Substitutions in a minibinder against phospholipase A2

Target, phospholipase A2 from Circular genetic element sp., possibly a single domain of it: MIMVKIYGRYCGPGWTAGKARAAKDTPKKAFFAVKPIDALDNACRSHDWRCKRDGGCTSNSDRLLANAADKVAKDPSESRETRIAARVIRDGIMIASRIRLE

Starting binder, 85 residues: DEEFSEEELLLKLLYEAKRTVEELAAKSGKNPKAFKKFFKELVRFALESFEFFKSHNSSREEILEFLKFIAKIIEIFLKAAKKLQ

The site on the target was a largely hydrophobic helical face, running from E81 to I99, together with the nearby loop residues I2, V4, I6 and P13. Binder helix 2 lay along this face, placing F38 against target I95, R98 and I99, L42 against I95, F45 across V88, D91, G92 and I95, and F52 among I6, I84, A85 and V88. Further along, binder F53 met target V4 and binder H56 met target E81. Binder E41 and E48 formed salt bridges with target R98 and R87 respectively, although E48 also lay near the like-charged target D91. From binder helix 3, F69 covered target I2 and P13, K72 leaned on I2, I73 met I95 and I99, and I76 met I99.

All structures and binding effects described here were computed rather than measured.

1. K68W was predicted to weaken binding greatly. Binder K68, on helix 3, had only grazed target I2, and with tryptophan there the binder could not be placed reliably on the target. So light a contact did not explain so large a loss, although a rigid indole may have been harder to accommodate than a flexible, charged side chain. The starting design remained the running best.

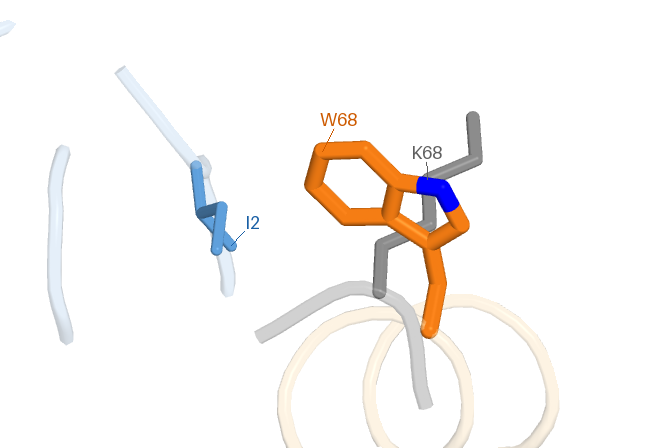
Binder K68W beside target I2, with the old side chain gray, the new one orange and target residues blue, as in all the close-ups. Throughout, dashed lines are the polar contacts of just the one model drawn; the text goes by what most predictions agree on, which may be fewer bonds.

2. With L42A, E48A and F53I together, the binder was predicted to hold the target far more loosely. On helix 2, L42 had rested against target I95, E48 had paired with target R87, and F53 had covered target V4. The mutant gave no dependable binding geometry. The alanines removed hydrophobic surface and a charge, while isoleucine replaced a flat ring with a smaller, branched group. Any of these could have contributed, and none was carried forward.

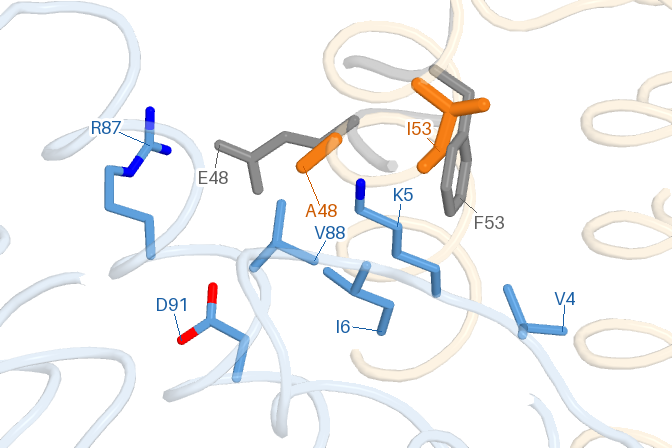
Binder E48A and F53I with target V4, K5, I6, R87, V88 and D91.

3. The F52D substitution severely compromised predicted affinity for the target. Binder F52 had sat among target I6, I84, A85 and V88, linking the loop to the helical face, and the aspartate mutant's placement was uncertain. A short, charged side chain covers little of such a patch and is costly to strip of water, which this version of the binder apparently could not absorb. F52 was kept.

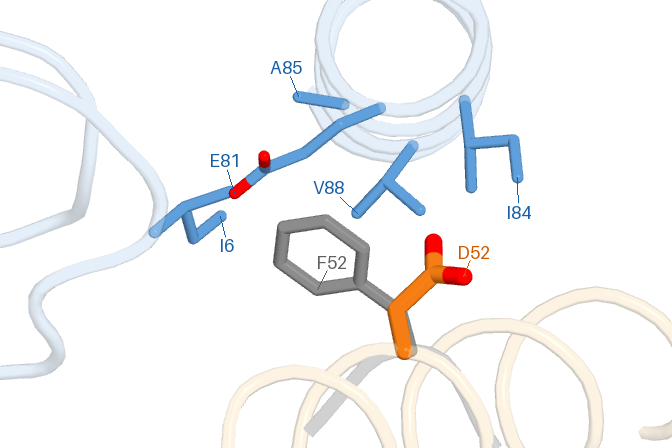
Binder F52D laid onto the earlier design's pose, with target I6, E81, I84, A85 and V88.

4. With A80K, binding was expected to increase relative to the running best. Binder A80, late in helix 3, had made no consistent contact with the target. The lysine reached target I99, lying against it and hydrogen bonding to its backbone, while binder H56 lost its packing against target E81. A long aliphatic stem ending in a hydrogen bond donor plausibly extended the interface where alanine was too short. This mutant became the running best.

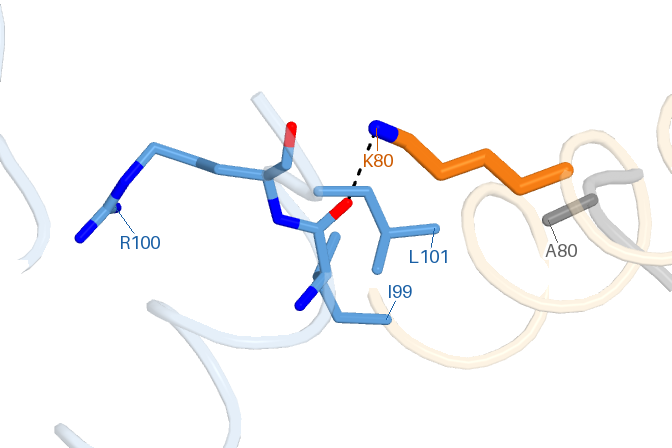
Binder A80K with target I99, R100 and L101.

5. Modelling indicated that F38W, E65L and F69V together greatly weakened the interface. Binder F38 had covered target I95, R98 and I99, E65 had skimmed target M1 through V4, and F69 had lain against target I2 and P13. No trustworthy arrangement emerged for the mutant. Enlarging one ring, removing another and replacing a charge with leucine could each have mattered, but their effects were not separable. The running best was unchanged.

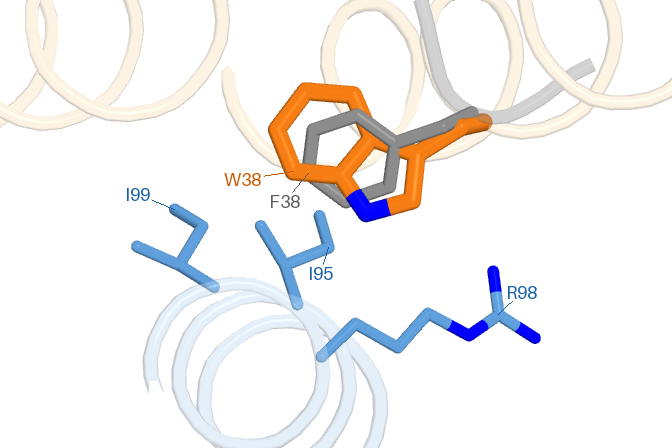
Binder F38W with target I95, R98 and I99.

6. The combination of F45L, K68F and K80R was a large predicted regression from the running best. Binder F45 had spanned target V88, D91, G92 and I95, K68 had rested on target I2, and K80 had held the backbone of target I99. The mutant's contacts could not be established. Leucine may have filled the space over target G92 less well than a ring, and an aromatic residue at binder position 68 recalled mutant 1, but neither cause was isolated. All three substitutions were dropped.

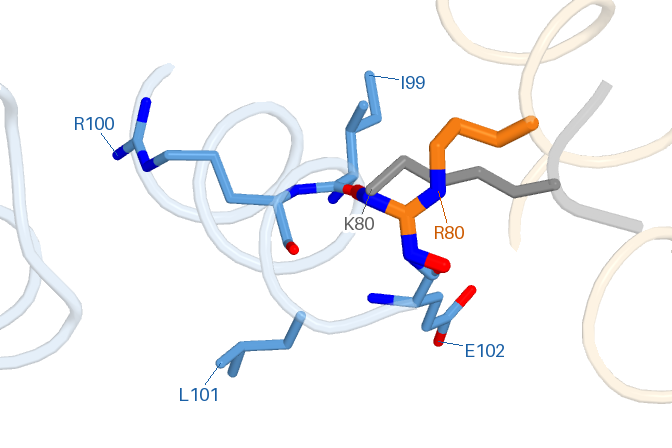
Binder K80R with target I99, R100, L101 and E102.

7. The computed effect of F38L was to weaken binding. Where the binder's phenylalanine had covered target I95, R98 and I99, leucine retained only R98. Binder L42 also lost target I95, and binder I73 lost target I95 and I99, although H56 regained target E81 at the opposite end. The ring therefore seemed to help seat its neighbours on these isoleucines, which a smaller hydrophobic side chain did less well. F38 stayed.

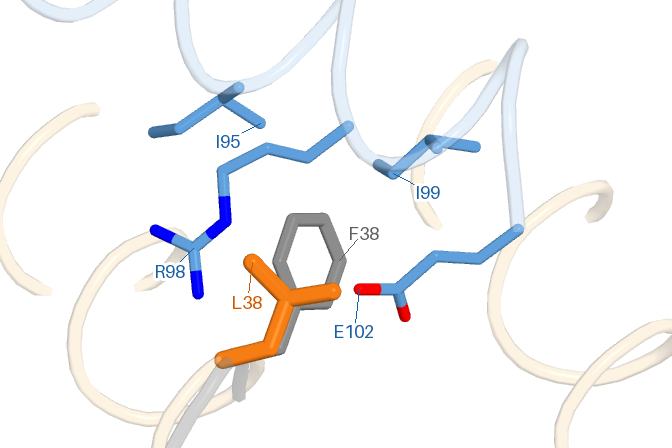
Binder F38L with target I95, R98, I99 and E102.

8. Carrying S49R, F52W and F69E, the binder was predicted to bind much more loosely. Binder S49 had lightly touched target V88, F52 had occupied the patch around target I84, and F69 had covered target I2 and P13. The mutant had no well-defined position on the target. Placing a bulky arginine and an acidic glutamate beside nonpolar surfaces was a plausible cause, though no single substitution could be blamed. The set was not kept.

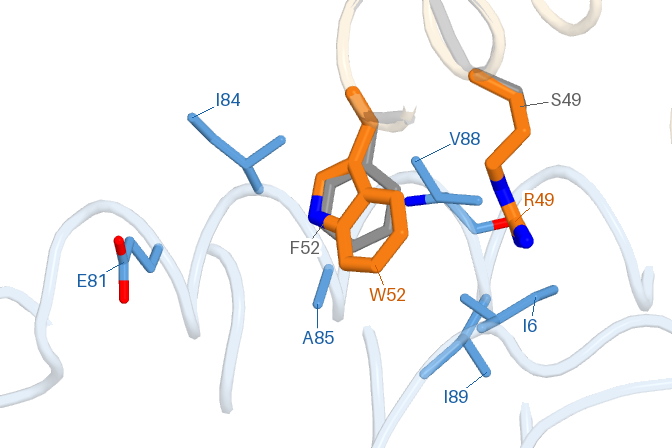
Binder F52W and S49R laid onto the earlier design's pose, with target I6, E81, I84, A85, V88 and I89.

9. The F53M substitution left predicted affinity about where it was. Binder F53 had packed against target V4, whereas methionine only brushed target V4, K5 and I6. Nearby, binder H56 recovered its contact with target E81. Either the ring's contact with the loop was worth little, or the recovered contact offset its loss. The running best retained F53.

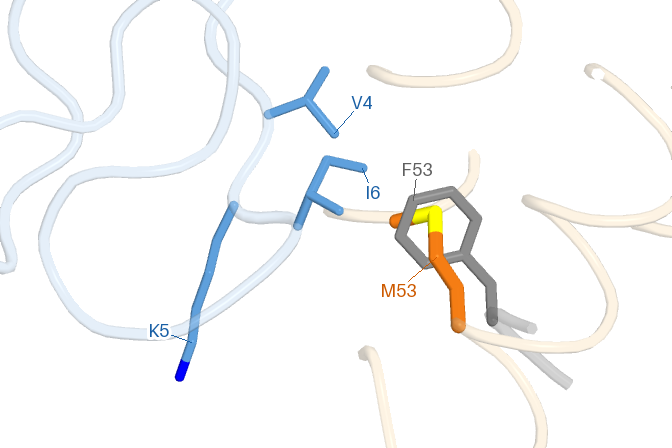
Binder F53M with target V4, K5 and I6.

10. With F52W alone, binding was expected to stay roughly level with the running best. The binder's tryptophan kept target I84 and A85, exchanged packing against I6 and V88 for Y7 and E81, and hydrogen bonded to the backbone of I6. Binder H56 again met target E81. Indole offers a donor that phenylalanine lacks, and the gains and losses appeared to balance. This also suggested that F52W by itself had not caused the loss in mutant 8. It was not carried forward.

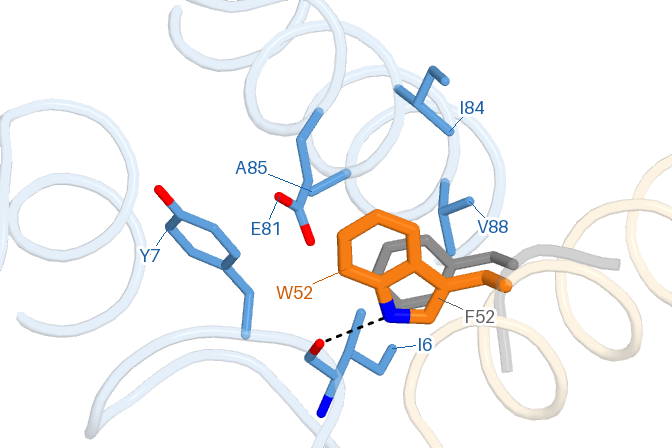
Binder F52W with target I6, Y7, E81, I84, A85 and V88.

11. In the model, H56V strengthened the interface with the target. Binder H56 had made only glancing contact with target E81 in the running best, whereas valine settled against it. Binder F53 also moved from target V4 to I6. A compact nonpolar side chain may have fitted the aliphatic part of the glutamate better than histidine did, letting this end of helix 2 sit more favorably. The mutant, now carrying A80K and H56V, became the running best.

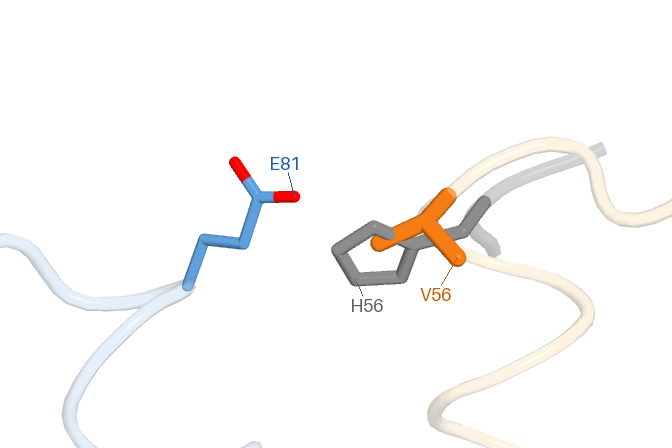
Binder H56V with target E81.

12. F69Y brought essentially no predicted change from the running best. The binder's tyrosine preserved the contacts with target I2 and P13 and added V4, which binder F66 now reached as well. Keeping the aromatic ring probably preserved the fit against the loops, but the extra contacts gave no clear advantage. The running best stayed as it was.

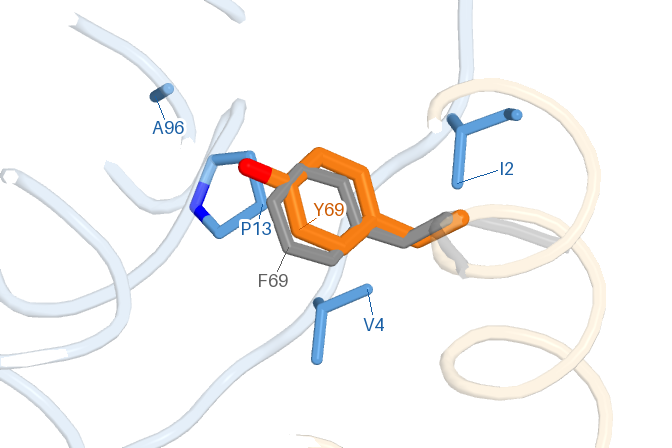
Binder F69Y with target I2, V4, P13 and A96.

13. The joint effect of L42I, E65N and F69Y was to strengthen predicted binding. Binder I42 met target I95 as leucine had, and N65 skimmed target I2, M3 and V4 much as glutamate had. Y69 lay against target V4 and P13 rather than I2 and P13, and binder F66 gained V4. Since F69Y alone had been neutral, the gain presumably involved L42I, E65N or an interplay among the three, and the contacts did not settle which. All three were carried into the new running best.

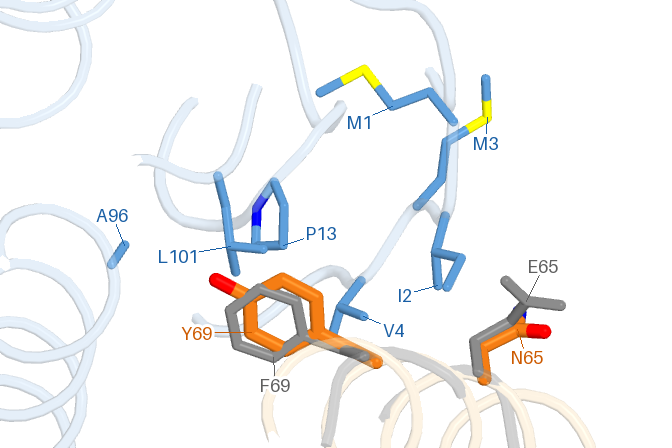
Binder F69Y and E65N with target M1, I2, M3, V4, P13, A96 and L101.

14. With E62R, I73M and A81V, the binder was predicted to bind about as tightly as the running best. Binder E62 had scarcely reached target K5, while arginine lay against it and hydrogen bonded to its backbone, bringing like charges together. Binder M73 added target L101 to I95 and I99, and binder K80 gained packing against I99. Binder position 81 had no lasting contact before or after. Charge repulsion may have offset the additions, or they may have been worth little. None was kept.

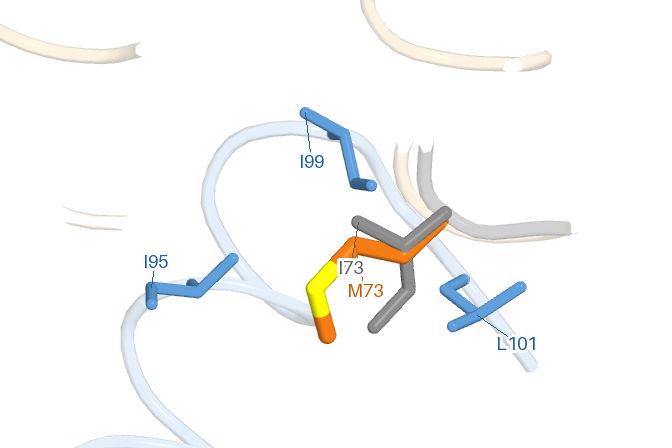
Binder I73M with target I95, I99 and L101.

15. The L47I substitution spared predicted affinity for the target. Neither leucine nor isoleucine at this position of binder helix 2 made a persistent target contact, so little change was consistent with a conservative swap outside the interface. The running best kept L47.

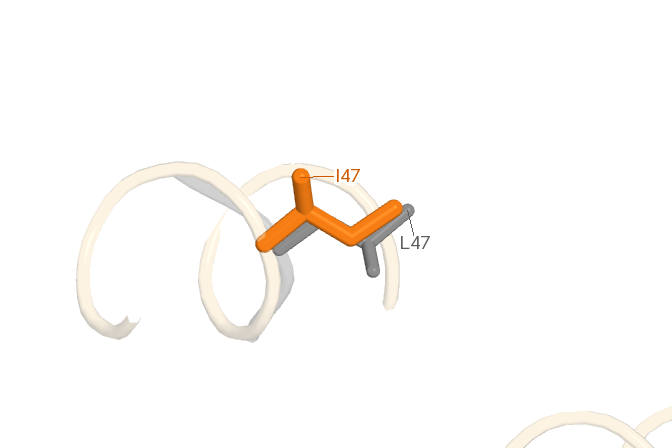
Binder L47I, with no target residue close enough to be drawn.

16. With F52D made in this later background, binding was expected to stay about level with the running best. The binder shifted on the target. Of the target residues that F52 had covered, aspartate kept only I84, and it formed a salt bridge with target R87. Binder F53 left target I6 for I84 and V88, and binder S55 gained a backbone hydrogen bond with target R80. Binder E48 moved away from target D91, while binder F66 lost target V4. The contrast with mutant 3 suggested that the accumulated substitutions allowed another seating, in which a neighbouring ring took over part of the hydrophobic patch and the aspartate found a counter-charge. F52 was retained.

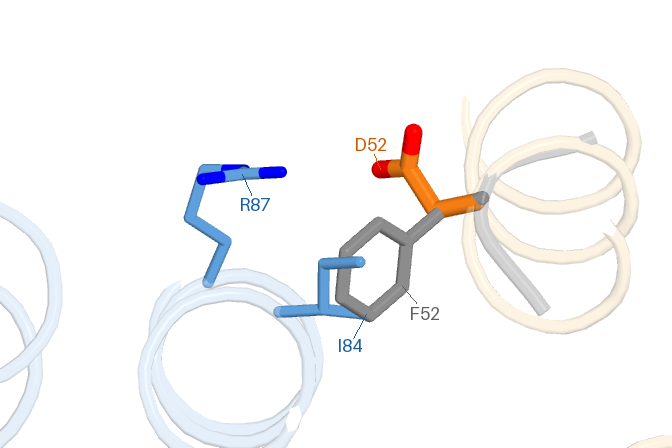
Binder F52D with target I84 and R87, the old binder laid onto the new pose.

17. Modelling indicated that I73M alone left the interface about as strong as before. The binder's methionine kept target I95 and I99 and extended to L101, while binder K80 exchanged its hydrogen bond to the backbone of target I99 for packing against that residue. As in mutant 14, the longer hydrophobic side chain seemed to fit without adding anything decisive. It was not adopted.

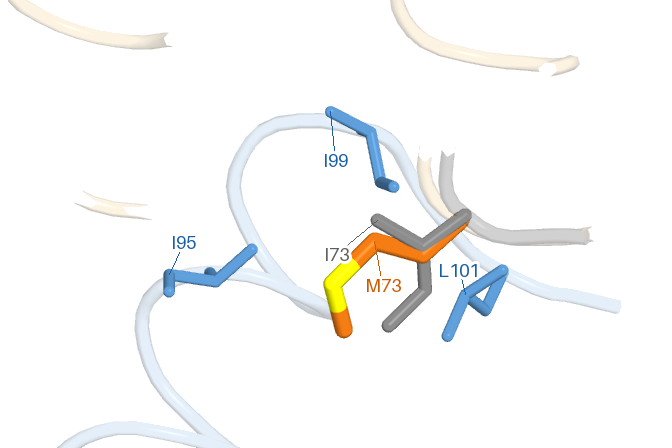
Binder I73M with target I95, I99 and L101.

The best design overall was mutant 13, which carried L42I, H56V, E65N, F69Y and A80K. It was predicted to bind far better than the starting design, and its interface was modelled with confidence.

Final binder: DEEFSEEELLLKLLYEAKRTVEELAAKSGKNPKAFKKFFKEIVRFALESFEFFKSVNSSREEILNFLKYIAKIIEIFLKKAKKLQ

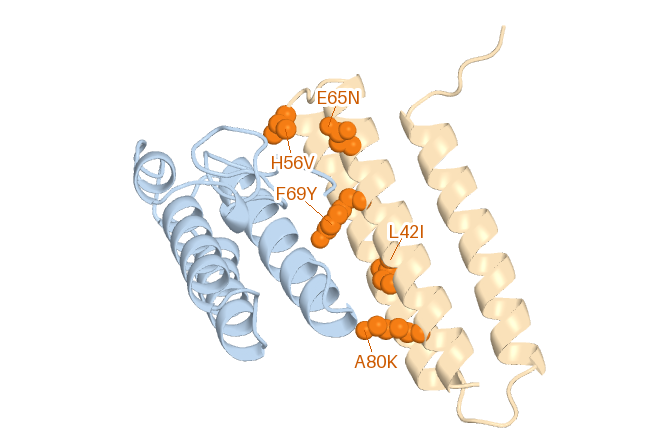
The whole final complex, with the target pale blue, the binder pale orange and the side chains that differ from the start as orange spheres.

Against this target, the predictions favored a row of aromatic side chains on binder helix 2: F38 over target I95, R98 and I99, F45 over target V88 through I95, and F52 between target I6 and the helical face. Phenylalanine did better than leucine at position 38, and position 52 accepted tryptophan, while the case for F45 rested on its contacts and one combined mutant. Around these, the favored design had aliphatic I42 on target I95, small S49 beside target V88, and salt bridges from binder E41 and R44 to target R98 and D91, which were not tested by substitution.

The clearest single gains in predicted binding came at the ends of the site, from a compact valine at binder position 56 against target E81 and a lysine at binder position 80 that reached the backbone of target I99. Elsewhere on helix 3, the predictions accepted phenylalanine or tyrosine at position 69 against the target loops, and isoleucine or methionine at 73 against target I95 and I99. Binder I42, N65 and Y69 were shown to be favored only as a set.

The predictions argued against shrinking binder F38 or placing tryptophan at 68 and, less certainly, against charges at 49 and 69 or trimming several interface side chains at once. Aspartate at 52 was tolerated only in the improved binder, with a shifted pose, so an aromatic residue remained the safer choice there.